A glutamate sits on a helix of our target, hemerythrin, with an antibody's third heavy-chain loop gathered around its carboxylate. We follow that antibody, an Fv fragment, as its side chains change. All the structures and binding effects here are computed, and none is measured.

The target sequence is: MALITWDARLETGHPTIDEQHKALIDAYNALHYAMKQGKGKDELHKVLSFLADYTVSHFRMEEDLMAAHAYAGAQRHKELHADLVAKVTDLVHKLNSGQAMLTLQVMDFLEGWLVEHIQGEDYRLAQALRA

The starting antibody is: VH: EVQLQQSGPELVKPGASVKVSCKASGYVFTTGNIYWVKQNHGESLEWIAYIKVFREEIFYNQKFQGKATVTLDKSSSTAFMHLNSLTSEDSAVYYCARASYSSNFWGQGTLVTVSA VL: QAVVTQESALTTSPGETVTLTCRSSTGAVLEDYIRNWVQEKPDHLFSGLIGVFDSRFPGVPARFSGSLTGDKAVLTITGAQTEDEAIYFCALTLDTTAVFGGGTKLTVL

Structure prediction before any mutation:
């Protein structure tokens, strides 16, 4: 599984959203690299927890923007945020208790979600904010 | 309104080749992954290939190595599957499907009939 | 090479809870498998039911749920309806390799 390289396809055109998306991708890449290097469970847990915490913070920032703009797509967008947070929170819990392992399938899920959300939902939000 | 529109049915002779198209609409093409699946006479399903569209990475079922070649045309949002050296065992309905973490949509299928 | 095994046929009645199973020949289906469930209705109408993390795709009725029980993947239909009569395929994915089960024909009488 190759690392995600930031490029123009990921740009929404909103400076703050793009800055935070870049940080999310950097966190994802750090997790992937740690897995590839065979880092221990404690290190993987720390990196995954940082990604999860940053994701929550990023979603709060986007939801604040949506509320301030009275964004028409806010309800659906927030539902997608809540769904991911629930899944990642459950994964962190299971990893910490030994009930799950961080796998390439989980990494593929995270990558696919990031790319789809950035290019779809967050792009639409960024466009609405510039109007 | 995600849609995957596949090309029409093919009737070909043994030894021929066929190219099946799968045109995507209603979503950003680089999101999600494209799967090609063979359904043998309305029964079993076999995975043929899987495309990570964003990365342009293609993974084949070893059984279909050399039989199937998958390509993308991002400008037309279309995936293609080329089947070569056809035999009667290749007669089947072939599907493309888009899988993402928010959706799973299938094309209508393309009937390929190999007849002498 | 892995073989994925499903019940060939099951019969249920409207309102009943029915459970479909999915096993791998290589051993237990673990949390690291992606477990997908796909419904085929007449005229080759395929639609995804269950995806990653056993989540339902948007629009899929809440009576469908996926789980990992013991060493196998499970699809549960709580309160089956006559419209649920279909063929149900599971697909198990480990790394980049996916294998479909043979499908379970569900009859709802």
């Amino acid at each position: 599984m190759a690392l995600i390289t930031w490029d123009a396809r990921l740009e929404t055109g909103h400076p703050t959203i793009d800055e935070q998306h870049k940080a999310l991708i950097d966190a994802y890449n750090a997790l992937h690299y740690a897995m590839k290097q065979g880092k221990g469970k404690d290190e993987l847990h720390k990196v995954l927890s940082f990604l999860a915490d940053y994701t929550v913070s990023h979603f709060r920032m986007e939801e604040d923007l949506m509320a301030a703009h009275a964004y028409a797509g806010a309800q659906r967008h927030k539902e997608l945020h809540a769904d991911l947070v629930a899944k990642v929170t459950d994964l962190v819990h299971k990893l910490n208790s030994g009930q799950a392992m961080l796998t390439l399938q989980v990494m593929d899920f995270l990558e696919g979600w990031l790319v789809e959300h950035i290019q779809g939902e967050d792009y639409r939000l960024a466009q609405a904010l510039r109007a | 309104e995600v849609q995957l529109q596949q090309s029409g049915p093919e009737l070909v002779k043994p030894g021929a080749s066929v190219k099946v198209s799968c045109k995507a609409s209603g979503y950003v093409f680089t999101t999600g992954n494209i799967y090609w699946v063979k359904q043998n006479h309305g029964e079993s399903l076999e995975w043929i290939a899987y495309i990570k569209v964003f990365r342009e990475e293609i993974f084949y079922n070893q059984k279909f190595q050399g039989k199937a070649t998958v390509t993308l045309d991002k400008s037309s949002s279309t995936a293609f599957m080329h089947l070569n050296s056809l035999t009667s065992e290749d007669s089947a309905v072939y599907y493309c499907a888009r899988a993402s973490y928010s959706s799973n949509f299938w094309g209508q299928g393309t009937l390929v009939t190999v007849s002498a | 090479q892995a073989v994925v095994t499903q019940e060939s046929a099951l019969t249920t009645s409207p309102g009943e809870t029915v459970t479909l199973t999915c096993r791998s020949s290589t051993g237990a289906v673990l949390e690291d498998y992606i477990r997908n469930w796909v419904q085929e209705k007449p005229d080759h109408l395929f639609s995804g039911l269950i995806g990653v993390f056993d989540s339902r795709f948007p629009g899929v009725p809440a009576r469908f749920s996926g789980s990992l029980t013991g060493d196998k993947a499970v699809l549960t239909i709580t309160g089956a309806q006559t419209e649920d009569e279909a063929i149900y395929f599971c697909a198990l994915t480990l790394d980049t390799t996916a294998v479909f089960g043979g499908g379970t024909k569900l009859t709802v009488l």

HC and LC mark the antibody's heavy and light chains, and residues without either label belong to the target. Numbering is sequential along each chain.

Our glutamate is Glu116. It forms a salt bridge with HC Arg98 and hydrogen bonds with HC Ser100 and HC Ser102. Nearby, HC Tyr101 rests against Phe109 and Trp113, while HC Phe54 lies among Arg9, Leu10, Val115 and Gln119. The light chain meets Thr103, Gln105 and Phe109.

We begin with LC D95H, in CDR-L3, and predicted affinity is essentially unchanged. The aspartate only grazes Leu104 and Gln105, and the histidine only grazes Leu104, so the charge probably matters little at this edge. The starting design remains the running best.

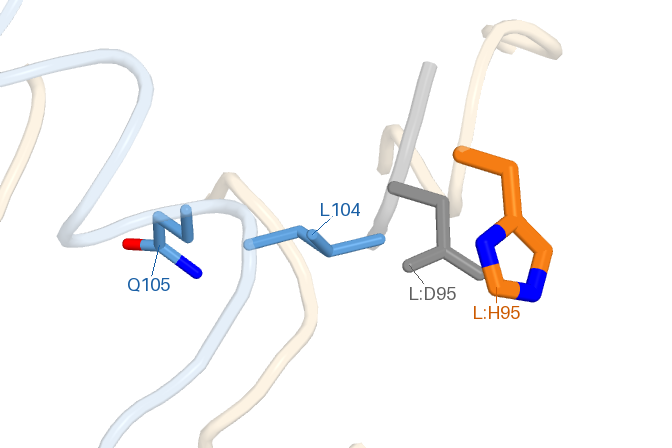
LC D95H beside Leu104 and Gln105, with the old side chain gray, the new one orange and the target's residues blue. In every panel, a dashed line is a polar contact in that particular model; only those that persist from model to model count as bonds in the text.

Round two combines HC S100A/Y101F with LC D32E/I34Y and scores far below the running best. The antibody cannot be placed reliably, so we can reason only from the old contacts. In CDR-H3, alanine lacks the hydroxyl that bonds to Glu116, and phenylalanine strips the hydroxyl from the ring against Phe109 and Trp113. The CDR-L1 substitutions add bulk beside Thr103 and Gln105. Any of these could contribute, and none is kept.

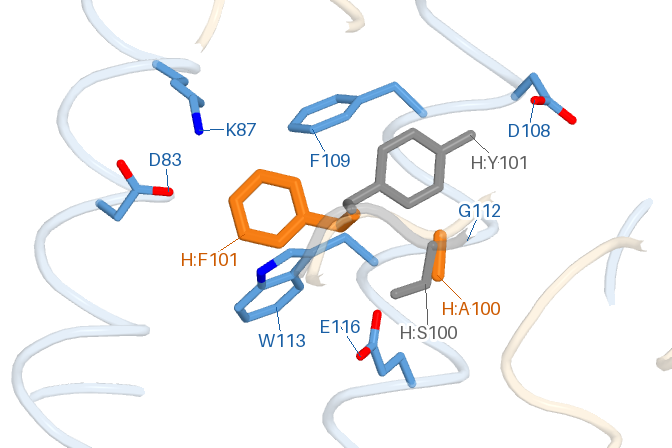
HC S100A/Y101F, with target residues including Phe109, Trp113 and Glu116.

Next come HC Y50R/F54V and LC S55G/D95Y, and predicted affinity decreases sharply. Again no dependable pose emerges. Of the residues replaced, only HC Phe54, in CDR-H2, makes substantial contact, and valine may be too short to span its patch around Leu10 and Val115. That makes it a suspect, though the round doesn't isolate it. We stay with the starting design.

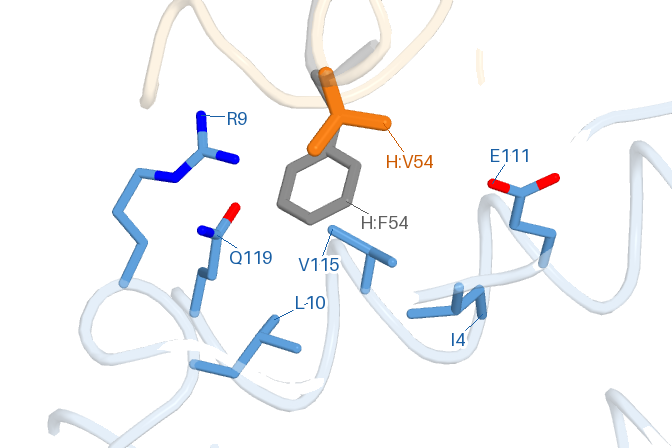
HC F54V among Arg9, Leu10, Val115 and Gln119.

Round four, HC R55H/E56D with LC R35V/F53W, is predicted to bind more tightly. In CDR-L2, LC Phe53 covers just Phe109, whereas tryptophan also reaches Lys87, Leu91 and Val106, a largely nonpolar surface that suits a broad ring. HC His55 stays against Ala2 and trades arginine's salt bridge to Glu111 for a hydrogen bond. The other two positions make no lasting contact before or after. The tryptophan is a plausible contributor, but the gain belongs to the set, which becomes the running best.

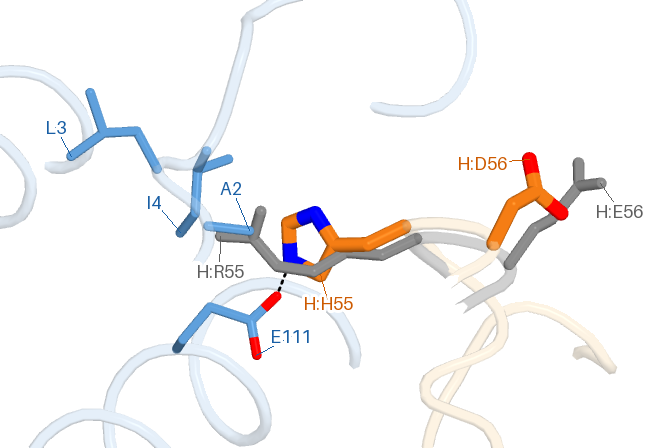
HC R55H/E56D near Ala2, Leu3, Ile4 and Glu111.

With LC S55F alone in round five, predicted affinity increases. The CDR-L2 serine hardly reaches Lys87, while phenylalanine settles against Phe109, probably burying more of that aromatic ring. Elsewhere, HC Tyr101 gains contact with Gly112, and LC Ile34 with Leu104. We carry this substitution forward.

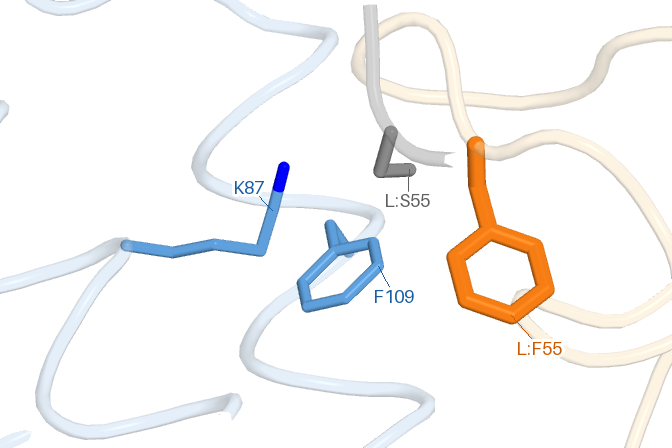
LC S55F with Lys87 and Phe109.

Round six tries LC E31F in CDR-L1, and the predicted effect is negative. The glutamate skims Met101, Thr103 and Leu104, and the ring makes firmer contact with Thr103. However, the new Gly112 and Leu104 contacts disappear, as does a backbone hydrogen bond between LC Trp53 and Gln105. The local gain seems to cost more elsewhere, and it is dropped.

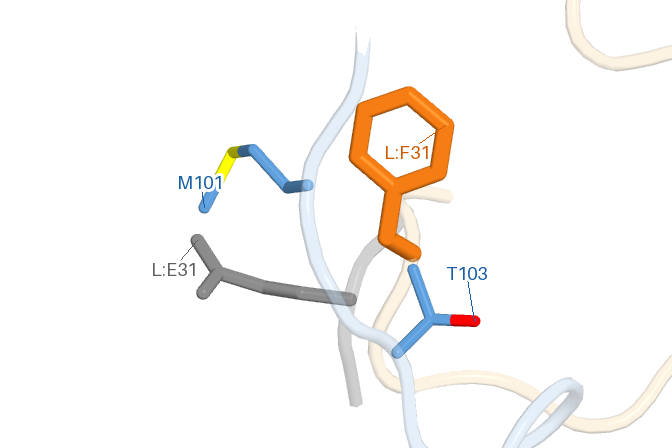
LC E31F beside Met101 and Thr103.

In round seven, HC F54W/Y101M with LC E31L/D32F scores far below the running best. There is no trustworthy structure to inspect. Tryptophan may crowd the site of HC Phe54 by Arg9, Leu10 and Val115, and methionine lacks the flat face that HC Tyr101 offers Phe109 and Trp113. The replaced light-chain residues make only glancing contact. Nothing is carried forward.

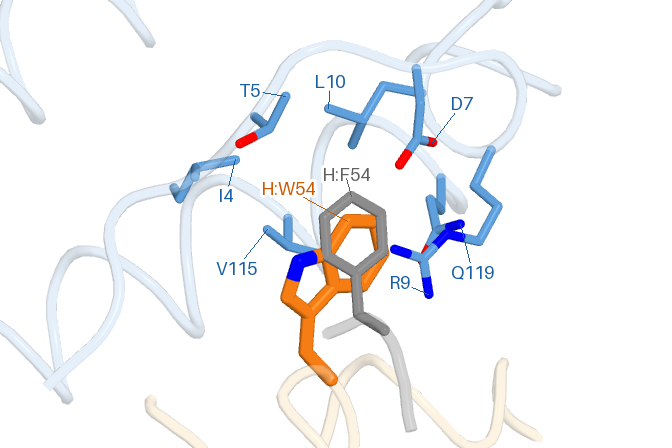
HC F54W, with target residues including Arg9, Leu10 and Val115.

Round eight makes one substitution in CDR-H3, HC S102R, and predicted affinity is lower. Serine's hydrogen bond to Glu116 gives way to salt bridges with Glu116 and Glu121, but the arginine also comes close to the positive Arg76 and Arg124. HC Tyr101 loses Gly112, and LC Ile34 loses Leu104 and Asp108. Repulsion and lost packing may outweigh the new bridges, including those from HC Lys52 to Asp108 and Glu111. The running best stands.

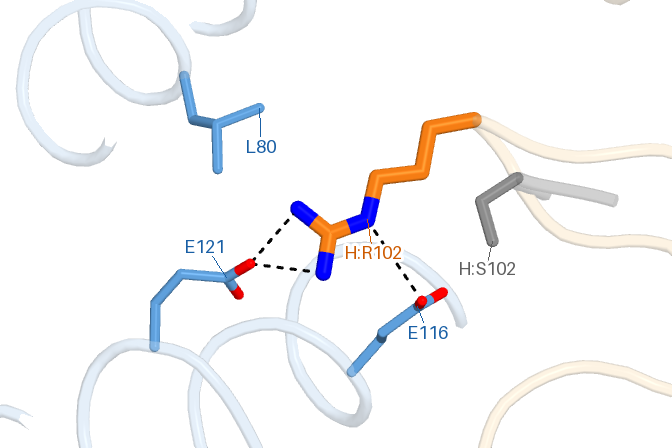
HC S102R with Leu80, Glu116 and Glu121.

Round nine joins HC E57K/S102R to LC L94Y/T96G, and it scores above the running best. Arginine again replaces serine's hydrogen bond with bridges to Glu116 and Glu121, this time without the close approach to Arg76 and Arg124, and the packing on Gly112 and Asp108 survives. The other three positions have no stable target contact in either form. They may adjust the loops, but the contacts don't show how. All four substitutions go forward.

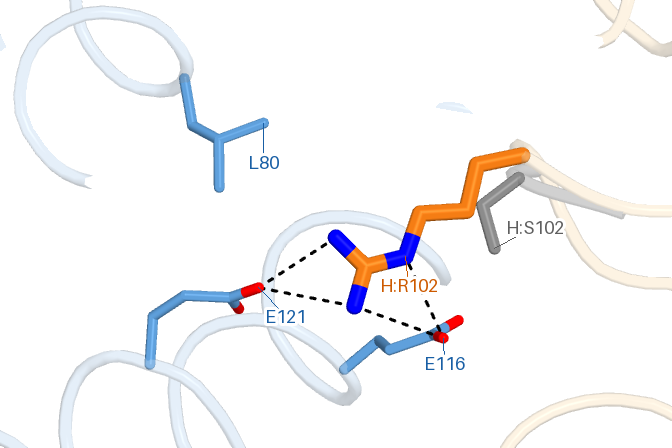
HC S102R beside Leu80, Glu116 and Glu121.

For HC V53D/F54V with LC E31I/F55L, in round ten, predicted affinity is much lower. The pose becomes uncertain. This set removes both the HC Phe54 ring from Leu10 and Val115 and the LC Phe55 ring from Phe109, and smaller aliphatic groups probably cover those surfaces less well. HC Val53 and LC Glu31 only brush the target beforehand. We discard the set.

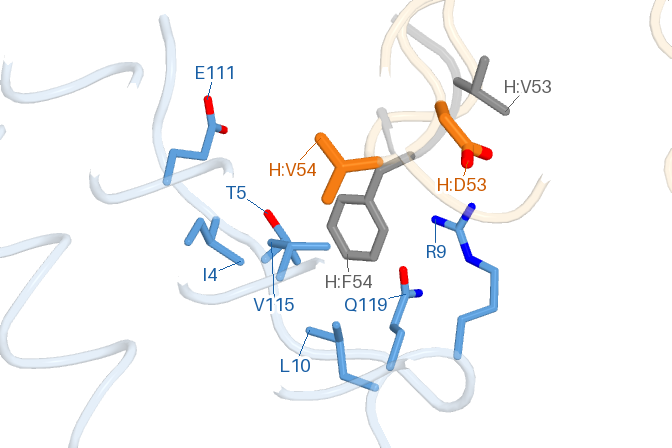
HC V53D/F54V near Arg9, Leu10, Glu111 and Val115.

Round eleven, HC T31N/F54N/R98N/R102G, is predicted to bind far more weakly. No reliable placement is found, but we know what is removed: the arginines that pair with Glu116 and, in one case, Glu121, along with the threonine and phenylalanine against Val115. Asparagine and glycine supply neither positive charge nor much nonpolar surface, which likely explains the loss. The running best is unchanged.

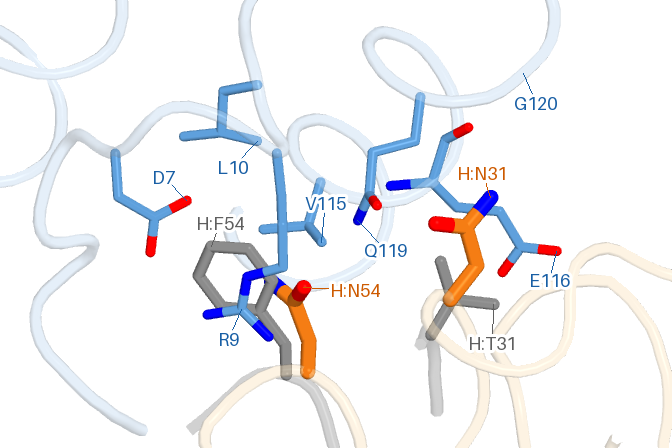
HC T31N/F54N laid onto the earlier design's pose, near Arg9, Leu10, Val115 and Glu116.

With HC V28I/T31E/V53I/R102F in round twelve, the predicted effect is strongly negative. The antibody shifts. HC Phe102 lies against Leu80, Trp113, Glu116 and His117 but cannot form arginine's salt bridges. HC Glu31 pairs with Arg124 in place of threonine's packing on Val115 and Glu116, HC Ile28 scarcely holds Gln119, and HC Ile53 makes no lasting contact. Light-chain contacts with Asp108 and Gln105 are lost too. The new interactions apparently fail to replace the old arrangement, so we keep none of this.

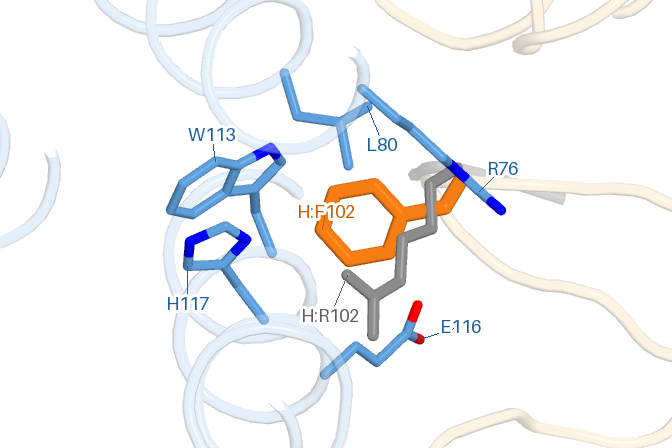
HC R102F with Arg76, Leu80, Trp113, Glu116 and His117, the old binder laid onto the new pose.

Round thirteen returns to LC E31F, which scores about level with the running best. Where glutamate grazes Leu104, phenylalanine rests on Met101 and Thr103, and its backbone hydrogen-bonds to that of Leu104. The losses seen in round six don't recur, which may explain the milder result. Still, the added contact brings no clear predicted gain, and the glutamate stays.

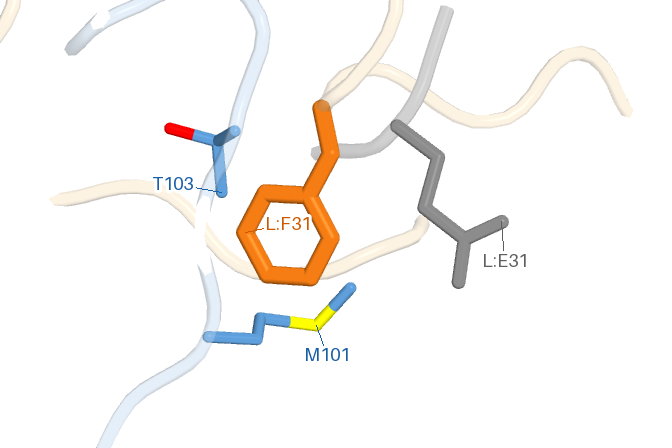
LC E31F with Met101 and Thr103.

In round fourteen, HC T31S in CDR-H1, predicted affinity decreases. Serine keeps the contact with Glu116 but loses Val115, suggesting that threonine's methyl group does useful nonpolar work. The backbone hydrogen bond between LC Trp53 and Gln105 also goes, although HC His55 gains packing on Glu111. We retain threonine.

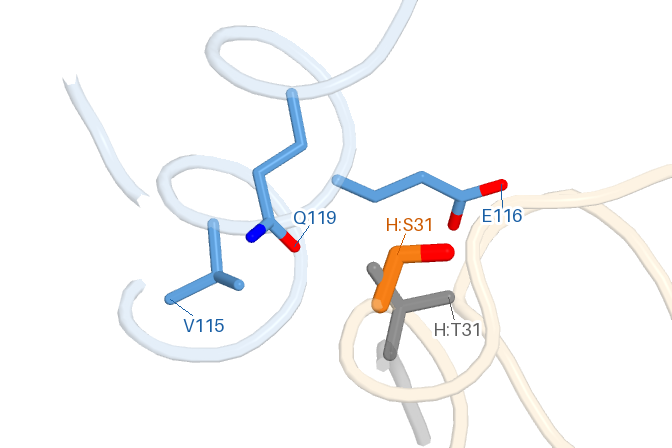
HC T31S beside Val115, Glu116 and Gln119.

Round fifteen pairs HC K57I/A99S with LC W53F/G96T, and predicted affinity is far lower. LC Phe53 holds Val106 and Phe109 but gives up Lys87, Leu91 and the bond to Gln105. The other replaced positions make little or no contact. Meanwhile HC Arg102 comes near Arg76, and HC Tyr101 loses Gly112. This fits a role for the larger ring without isolating it, and the set is dropped.

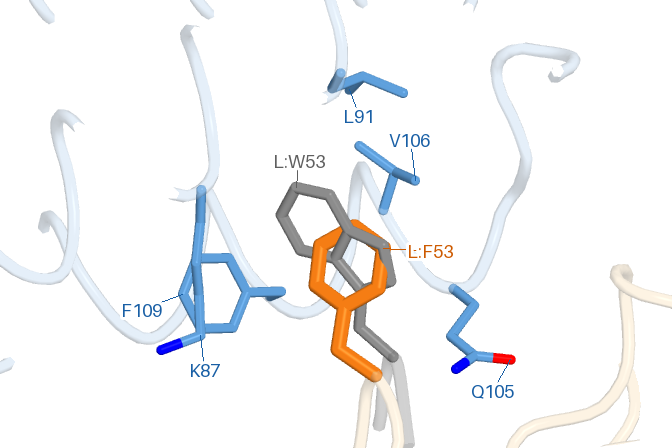
LC W53F among Lys87, Leu91, Gln105, Val106 and Phe109.

The overall best is therefore the design from round nine, which scores far above the start. It carries HC R55H/E56D/E57K/S102R and LC R35V/F53W/S55F/L94Y/T96G, and its modelled interface is a confident one.

Its sequence is: VH: EVQLQQSGPELVKPGASVKVSCKASGYVFTTGNIYWVKQNHGESLEWIAYIKVFHDKIFYNQKFQGKATVTLDKSSSTAFMHLNSLTSEDSAVYYCARASYRSNFWGQGTLVTVSA VL: QAVVTQESALTTSPGETVTLTCRSSTGAVLEDYIVNWVQEKPDHLFSGLIGVWDFRFPGVPARFSGSLTGDKAVLTITGAQTEDEAIYFCALTYDGTAVFGGGTKLTVL

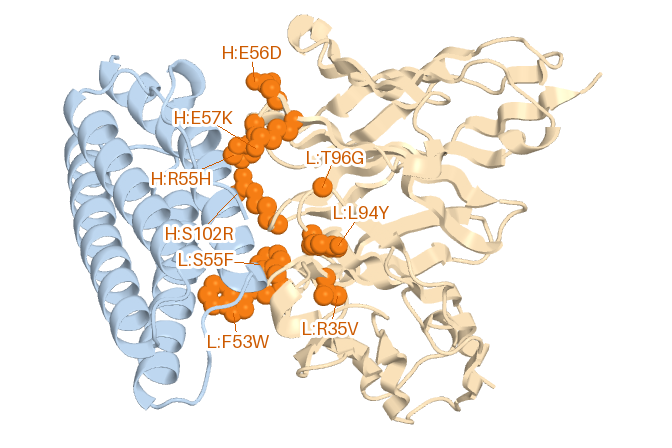
The whole final complex, with the target pale blue, the binder pale orange and the side chains that differ from the start as orange spheres.

So what does this target want? Around Phe109, the predictions favor aromatic side chains: LC Phe55, whose benefit is seen on its own, LC Trp53 reaching across to Leu91 and Val106, and HC Tyr101 beside Trp113. At Glu116 they favor hydrogen-bond donors and positive charge, from HC Ser100 and HC Arg98. HC Arg102 extends that network to Glu121, but it appears in an improved design only where it stays clear of Arg76 and Arg124. Around Val115 they favor the methyl group of HC Thr31 and, apparently, the ring of HC Phe54.

The predictions argue against trimming these side chains or removing the charges facing Glu116. Every set that replaces HC Phe54 or HC Tyr101 scores far lower, although neither is ever changed alone. At the rim near Thr103 and Leu104, extra bulk at LC position 31 brings no predicted benefit, so a new contact there has to be weighed against what it disturbs across the rest of the interface.